Biochemist: A histidine sits in a helix at this site, next to a tyrosine, with acidic and basic side chains nearby. It belongs to our target, the 14 kDa phosphohistidine phosphatase from Trichuris, and the binder is a 94-residue minibinder.

The target sequence is MNKCSLLFSETAMDSVPNVVIDEGTFKYVIVEITDGKSKKSIVRGFRACEYHDDILEEIKPDLLEKKLSFKCTGGGRIYHDSLQKKIEVYGYSQAYGKADHELAVKKLSECFPGYSVSVRQGDHY

The starting binder is DKESKKELEKRKKILEKMKKILEKLLKQASNVPPFAEDNIDDMDENNLMSAIKKFIKKAESMLSSGKKVSKKNVKRILRIIENQLKIVEKRLSQ

This is the structural model for those sequences.
Amino acid sequence: MNKCSLLFSETAMDSVPNVVIDEGTFKYVIVEITDGKSKKSIVRGFRACEYHDDILEEIKPDLLEKKLSFKCTGGGRIYHDSLQKKIEVYGYSQAYGKADHELAVKKLSECFPGYSVSVRQGDHY
Amino acid sequence: DKESKKELEKRKKILEKMKKILEKLLKQASNVPPFAEDNIDDMDENNLMSAIKKFIKKAESMLSSGKKVSKKNVKRILRIIENQLKIVEKRLSQ
Repeated sequence: MNKCSLLFSETAMDSVPNVVIDEGTFKYVIVEITDGKSKKSIVRGFRACEYHDDILEEIKPDLLEKKLSFKCTGGGRIYHDSLQKKIEVYGYSQAYGKADHELAVKKLSECFPGYSVSVRQGDHY
Repeated sequence: DKESKKELEKRKKILEKMKKILEKLLKQASNVPPFAEDNIDDMDENNLMSAIKKFIKKAESMLSSGKKVSKKNVKRILRIIENQLKIVEKRLSQ
């Protein structure tokens, strides 16, 4: 009699949300995470984080527990107004470089349907 | 217009000197909450070097007056200098 094992499991990668952000204005990072087989980019930004490096320190314990490797690919700022359903991304990180803001817009739009999500133009740092 | 090799080497030397000073400060720093400082994390490049110099002067003044300097403040600035050195070294190799 042949043994047939069917394993249906949520991977550690699947359990990490694509986007976790606060309300208001805050610094954000794009982080590429990998389990050795696949990779994805995630967006993280928190009001309590004064520096982009603080964001990495906040998310590191969960990623390490899940045995995921990670690399910050850049940073910036997010303006998030849930009353106006508006998100803007802009700026850069002196520690990690400028984020791919268009990638951030794509991911934010998928997570916030009906929002106006854009890269802020002009002289805003 | 690309920064010249001479200008890049000068910037590298300044950054290496600052890194050395900050590594010394880190050894003298304490595990205390960060103190208030000008946030340079997304400051324009034109102002970055002077802002780092201002931070170093403040940290040295705090230590000389018997105040504690947070390791978190120093590590944040070191991360910025390390990235700036990577940028300069990449440009020098081109």

Structural biologist: That histidine is the target's H52. All the structures here, and all the changes in binding, are computed predictions rather than measurements. Each round makes one edit to the template, the best binder so far, and is judged against it.

Biochemist: Would D41T make the binder hold the target better or worse than the starting template does?

Structural biologist: Far worse, by prediction. D41, in a binder loop, forms a salt bridge with the target's K27, hydrogen-bonds to the side chain and backbone of H52, rests against Y51 and pairs backbones with Q94. The threonine variant has no reliable placement. A neutral, branched side chain probably cannot reproduce that network.

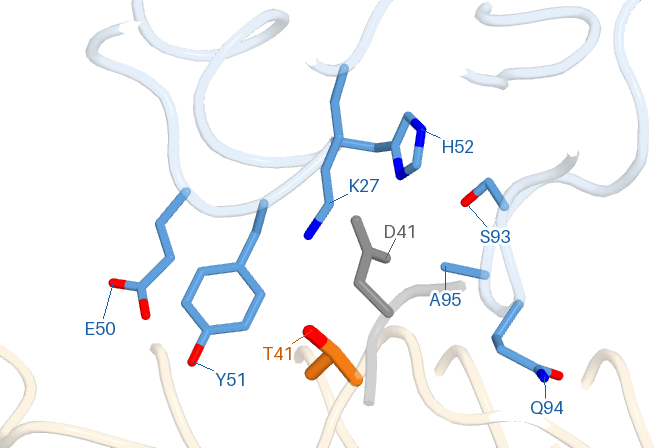
D41T near target K27, Y51, H52 and Q94, with the old side chain gray, the new one orange and the target's residues blue. In every panel, a dashed line is a polar contact in that particular model; the text follows the consensus of the predictions, so the two can differ.

Biochemist: Is R76K, in the binder's third helix, going to bind worse?

Structural biologist: Yes, it is predicted worse. R76 forms salt bridges with the target's E50 and D54 and lies against Y51. With lysine, the docking is uncertain. The charge is kept, so arginine's reach and flat guanidinium group may matter.

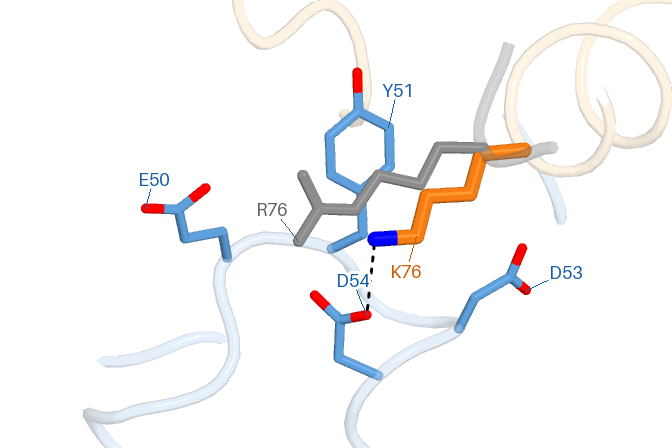
R76K beside target E50, Y51 and D54.

Biochemist: How does I80Q change binding?

Structural biologist: It sharply erodes predicted binding. I80, on the same helix, nestles against the target's Q94 and A95, and the glutamine variant finds no convincing pose. A flexible, polar side chain may fit that spot poorly.

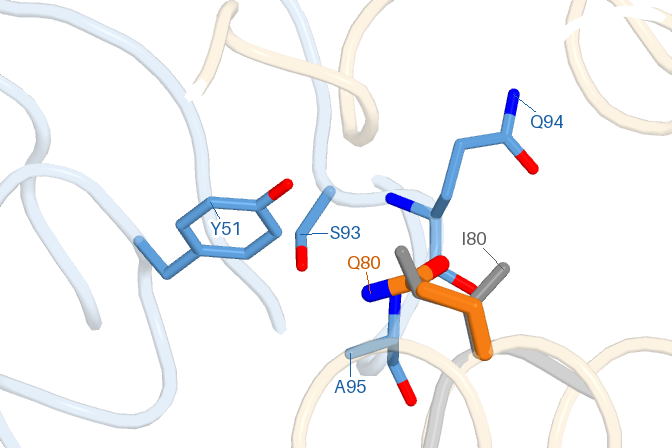
I80Q, overlaid on the template's pose, near target Q94 and A95.

Biochemist: Is D41L predicted to be the better binder?

Structural biologist: No, predicted far worse, with no dependable pose. Leucine branches at the same carbon as aspartate, but its side chain offers neither a charge for the target's K27 nor a hydrogen-bond acceptor for H52, which is a likely handicap.

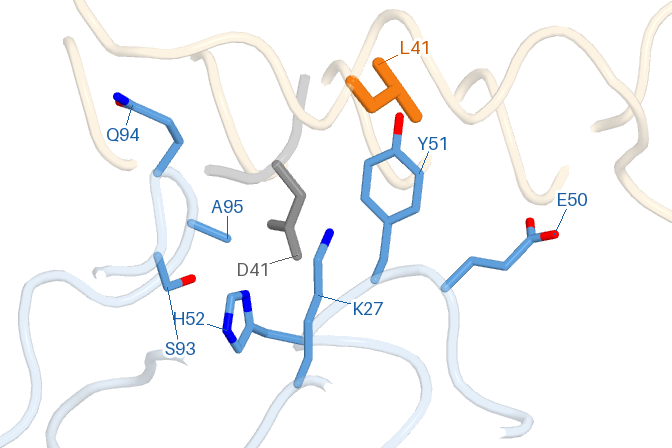
D41L, overlaid on the template's pose, near target K27, Y51 and H52.

Biochemist: What does N39D do for target engagement?

Structural biologist: Probably stronger engagement, and it becomes the template. The loop residue N39 hydrogen-bonds to the target's K27 and the backbone of E50, and touches Y51. Aspartate trades these for salt bridges with K27 and R77. Elsewhere, binder E37 settles against Y51 and binder R79 gains a hydrogen bond to Y96. The benefit could come from replacing the amide and letting the loop resettle, so I would not assume the charge is responsible.

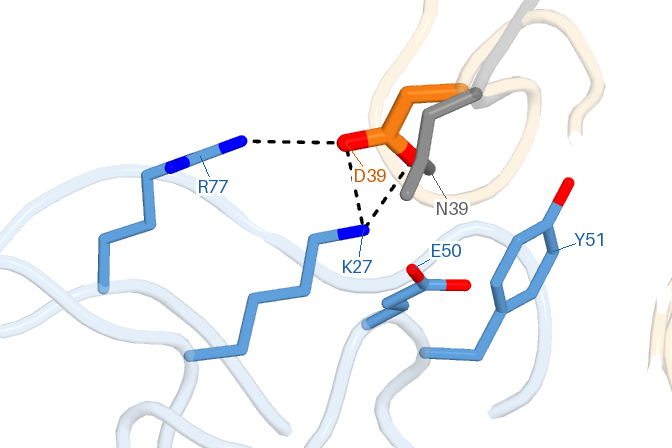
N39D among target K27, E50, Y51 and R77.

Biochemist: Does D42W bind better or worse than this new template?

Structural biologist: Much worse, in the prediction. The loop residue D42 has a salt bridge to the target's R77, and its backbone hydrogen-bonds to Y92. The tryptophan variant cannot be placed with confidence. It presumably suffers from losing the acid, from crowding, or both.

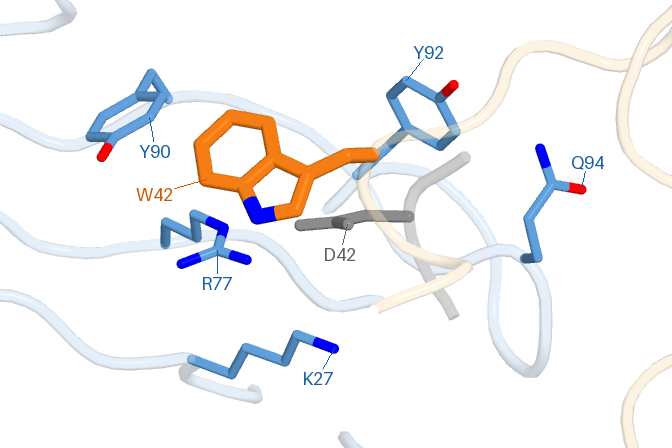
D42W, overlaid on the template's pose, near target K27, R77 and Y92.

Biochemist: Will R76N bind the target less well?

Structural biologist: Yes, it is expected to. Asparagine still touches the target's Y51 but loses the salt bridges to E50 and D54. Binder N73 picks up a hydrogen bond to Y51, while E37 and the backbones of D38 and I40 let go of that tyrosine. A short, neutral residue seems to cost contacts in the loop as well as its own.

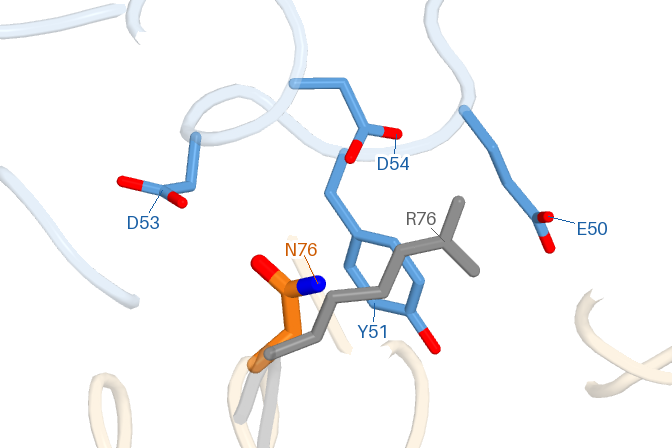
R76N beside target E50, Y51 and D54.

Biochemist: Briefly, what is the effect of E37Y?

Structural biologist: It leaves predicted binding about as it is, so E37 stays. In the loop, the glutamate leans on the target's Y51, whereas tyrosine makes no lasting contact. Binder I40 gains packing on Y51, and R79 loses its packing on Y96. E37's own contact looks dispensable.

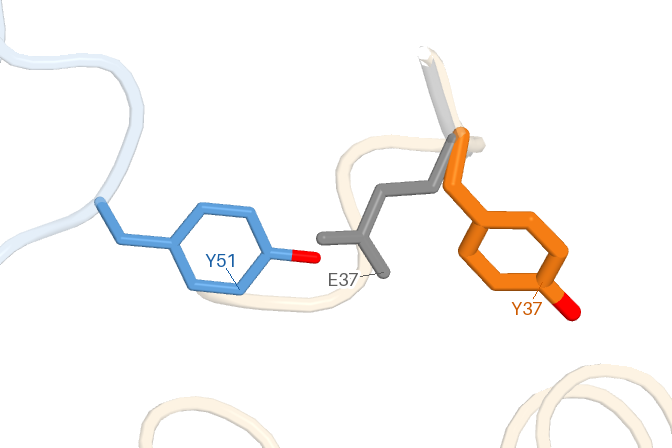
E37Y near target Y51.

Biochemist: Is R76Y predicted to beat the template?

Structural biologist: No, predicted far worse, and its pose is unresolved. A tyrosine might in principle stack on the target's Y51, but it cannot replace arginine's salt bridges to E50 and D54. Its rigid ring may also be hard to accommodate.

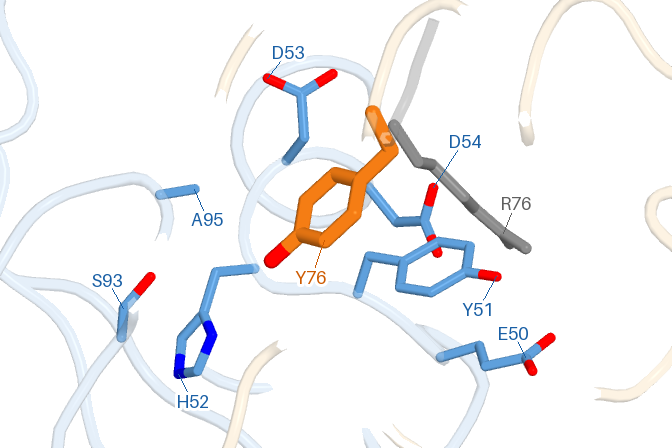
R76Y near target E50, Y51 and D54.

Biochemist: What would you predict for engagement with D39A?

Structural biologist: Probably little change, and the template keeps D39. Alanine gives up the salt bridges with the target's K27 and R77 and sits against E50 and Y51 instead, while binder D38 loses its backbone hydrogen bond to Y51. Those salt bridges therefore appear optional. Perhaps asparagine is simply an awkward fit here, though the contacts do not settle it.

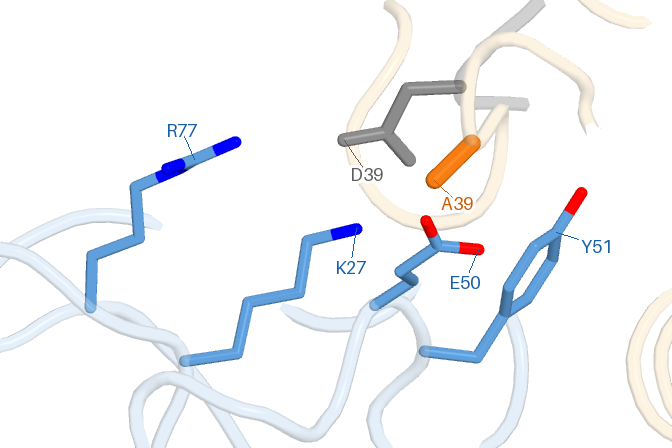
D39A among target K27, E50, Y51 and R77.

Biochemist: Would M43L bind better or worse?

Structural biologist: Far worse, as modelled, with no trustworthy docking. M43, in the loop, hydrogen-bonds to the target's Y92 and Q94 through its backbone, which leucine shares, so the contacts do not explain this. Methionine may help shape the loop, but that is a guess.

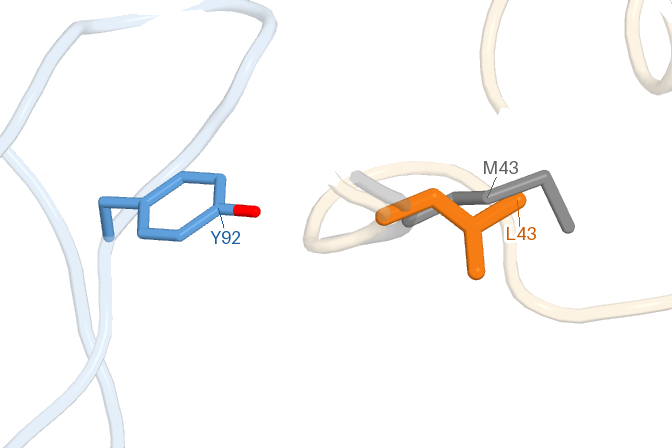
M43L near target Y92.

Biochemist: Is N83V going to weaken binding?

Structural biologist: Yes, greatly, the prediction says. N83, on the third helix, hydrogen-bonds to the backbone of the target's Q94 and lies against A95. The valine variant has no settled pose. Its side chain cannot make that bond, and its branching suits helices poorly, so either could contribute.

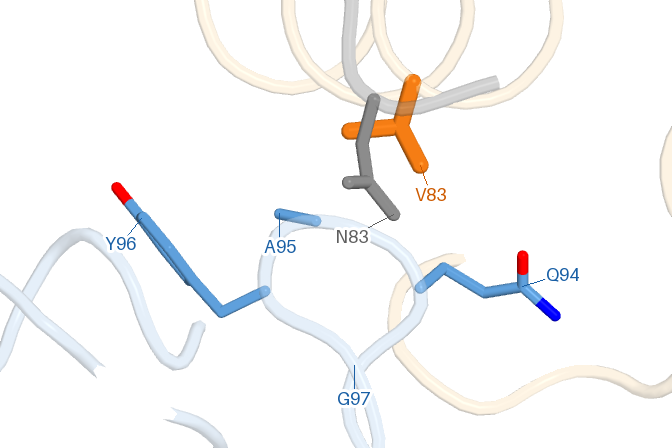
N83V beside target Q94, A95 and Y96.

Biochemist: How does D41N change binding?

Structural biologist: It severely erodes predicted binding and leaves the docking in doubt. Asparagine is nearly aspartate's shape, but it cannot form the salt bridge with the target's K27, and it puts a hydrogen-bond donor where an acceptor faced H52. Size alone appears insufficient.

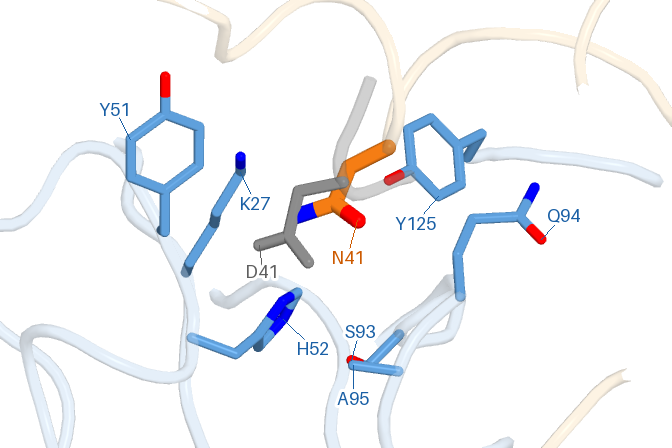
D41N near target K27, H52 and Q94.

Biochemist: Is R76K predicted to be the better binder now that the template carries D39?

Structural biologist: No, predicted far worse, again without a credible pose. In this background too, a positive charge does not seem to replace the way arginine spans the target's E50 and D54 while lying on Y51.

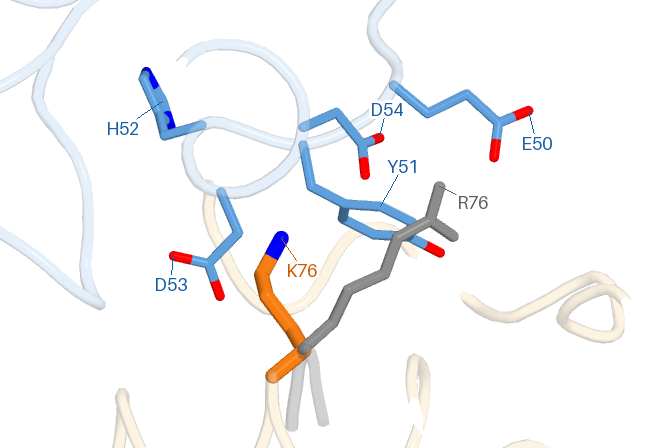
R76K with target E50, Y51, D53 and D54.

Biochemist: What is the consequence of D42E for engagement?

Structural biologist: It is probably stronger, and the edit joins D39 in the template. Glutamate keeps the salt bridge to the target's R77 and the backbone hydrogen bond to Y92, and adds packing against K27, H52 and R77. The extra methylene plausibly fills space while preserving the charge, which tryptophan gives up.

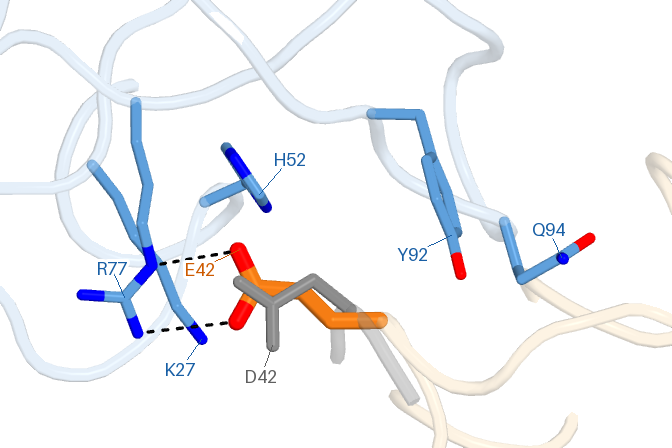
D42E among target K27, H52, R77 and Y92.

Biochemist: Does I80L bind better or worse than that template?

Structural biologist: It is computed to be far worse, and its placement is unreliable. Leucine matches isoleucine in size and hydrophobicity but branches farther out. Taken with glutamine, this suggests that the surface of the target's Q94 and A95 selects for isoleucine's shape.

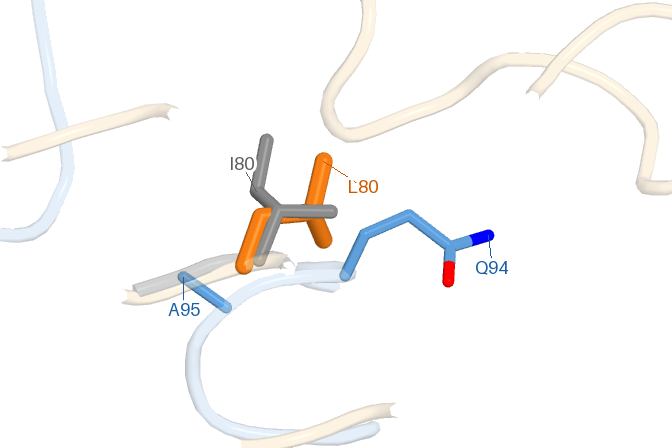
I80L, overlaid on the template's pose, near target Q94 and A95.

Biochemist: Is R79I going to bind worse?

Structural biologist: No, it is predicted better and is carried into the template. R79, on the third helix, has a salt bridge to the target's D53 and a hydrogen bond to Y96, and touches both. Isoleucine drops the polar bonds but packs against D53, A95 and Y96. Compact hydrophobic contact may be worth more here than an ion pair that competes with water.

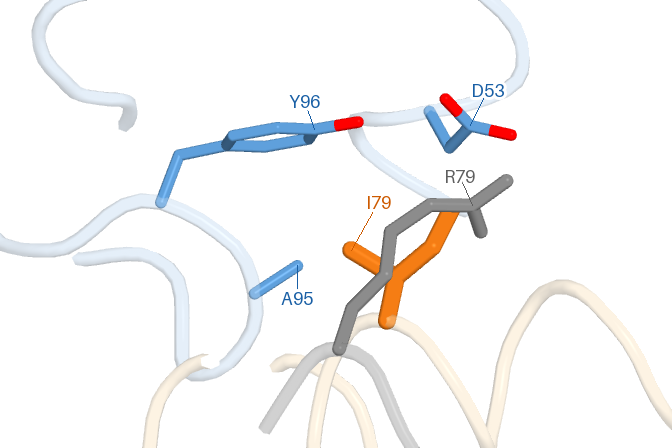
R79I against target D53, A95 and Y96.

Biochemist: And how does D41E change binding?

Structural biologist: It erodes predicted binding heavily, so D41 stays. Glutamate keeps aspartate's contacts with the target's K27, Y51, H52 and Q94, plus the hydrogen bond to S93 that this template has. However, binder E37 slips off Y51 and E42 off H52. The longer side chain may displace the loop, but those modest losses do not fully explain so large a drop.

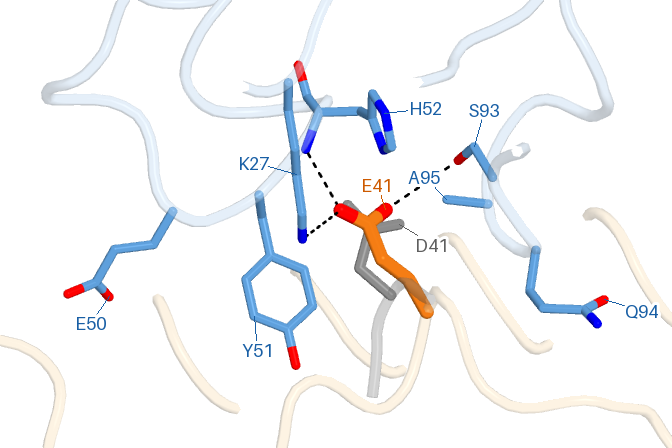
D41E among target K27, Y51, H52, S93 and Q94.

Biochemist: Which design comes out best overall?

Structural biologist: The one carrying N39D, D42E and R79I. It is predicted to bind far better than the starting binder, and its interface is modelled with confidence.

Its sequence is DKESKKELEKRKKILEKMKKILEKLLKQASNVPPFAEDDIDEMDENNLMSAIKKFIKKAESMLSSGKKVSKKNVKRILIIIENQLKIVEKRLSQ

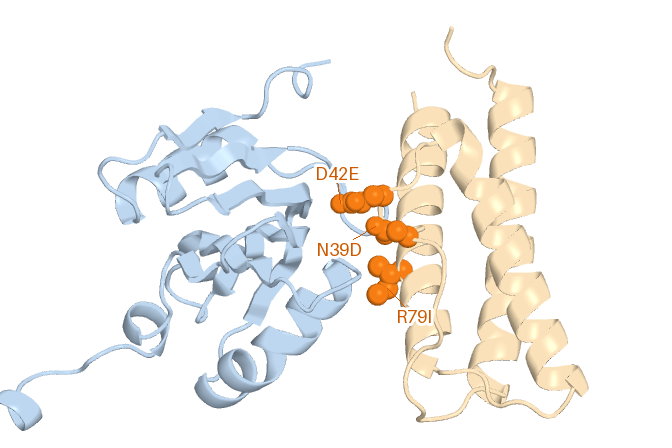
The whole final complex, with the target pale blue, the binder pale orange and the side chains that differ from the start as orange spheres.

Biochemist: So what does this target want from a binder?

Structural biologist: The predictions favor an acidic loop at the target's K27, H52 and R77, with backbone hydrogen bonds to Y51, Y92 and Q94. At binder position 41 they favor aspartate over every replacement tried, even asparagine and glutamate. Position 42 does best with glutamate, and 43 prefers methionine to leucine. Position 39 accepts aspartate or alanine, and 37 glutamate or tyrosine.

On the third helix, they favor arginine at 76 for the target's E50, Y51 and D54, isoleucines at 79 and 80 against the stretch from Q94 to Y96, and asparagine at 83 for the backbone of Q94. They argue against aromatic rings at 42 and 76, valine at 83, and seemingly conservative swaps at 41, 43, 76 and 80. Nor is every salt bridge worth protecting: those at 39 and 79 can go without a predicted cost, while at 41 and 76 both charge and shape appear to matter.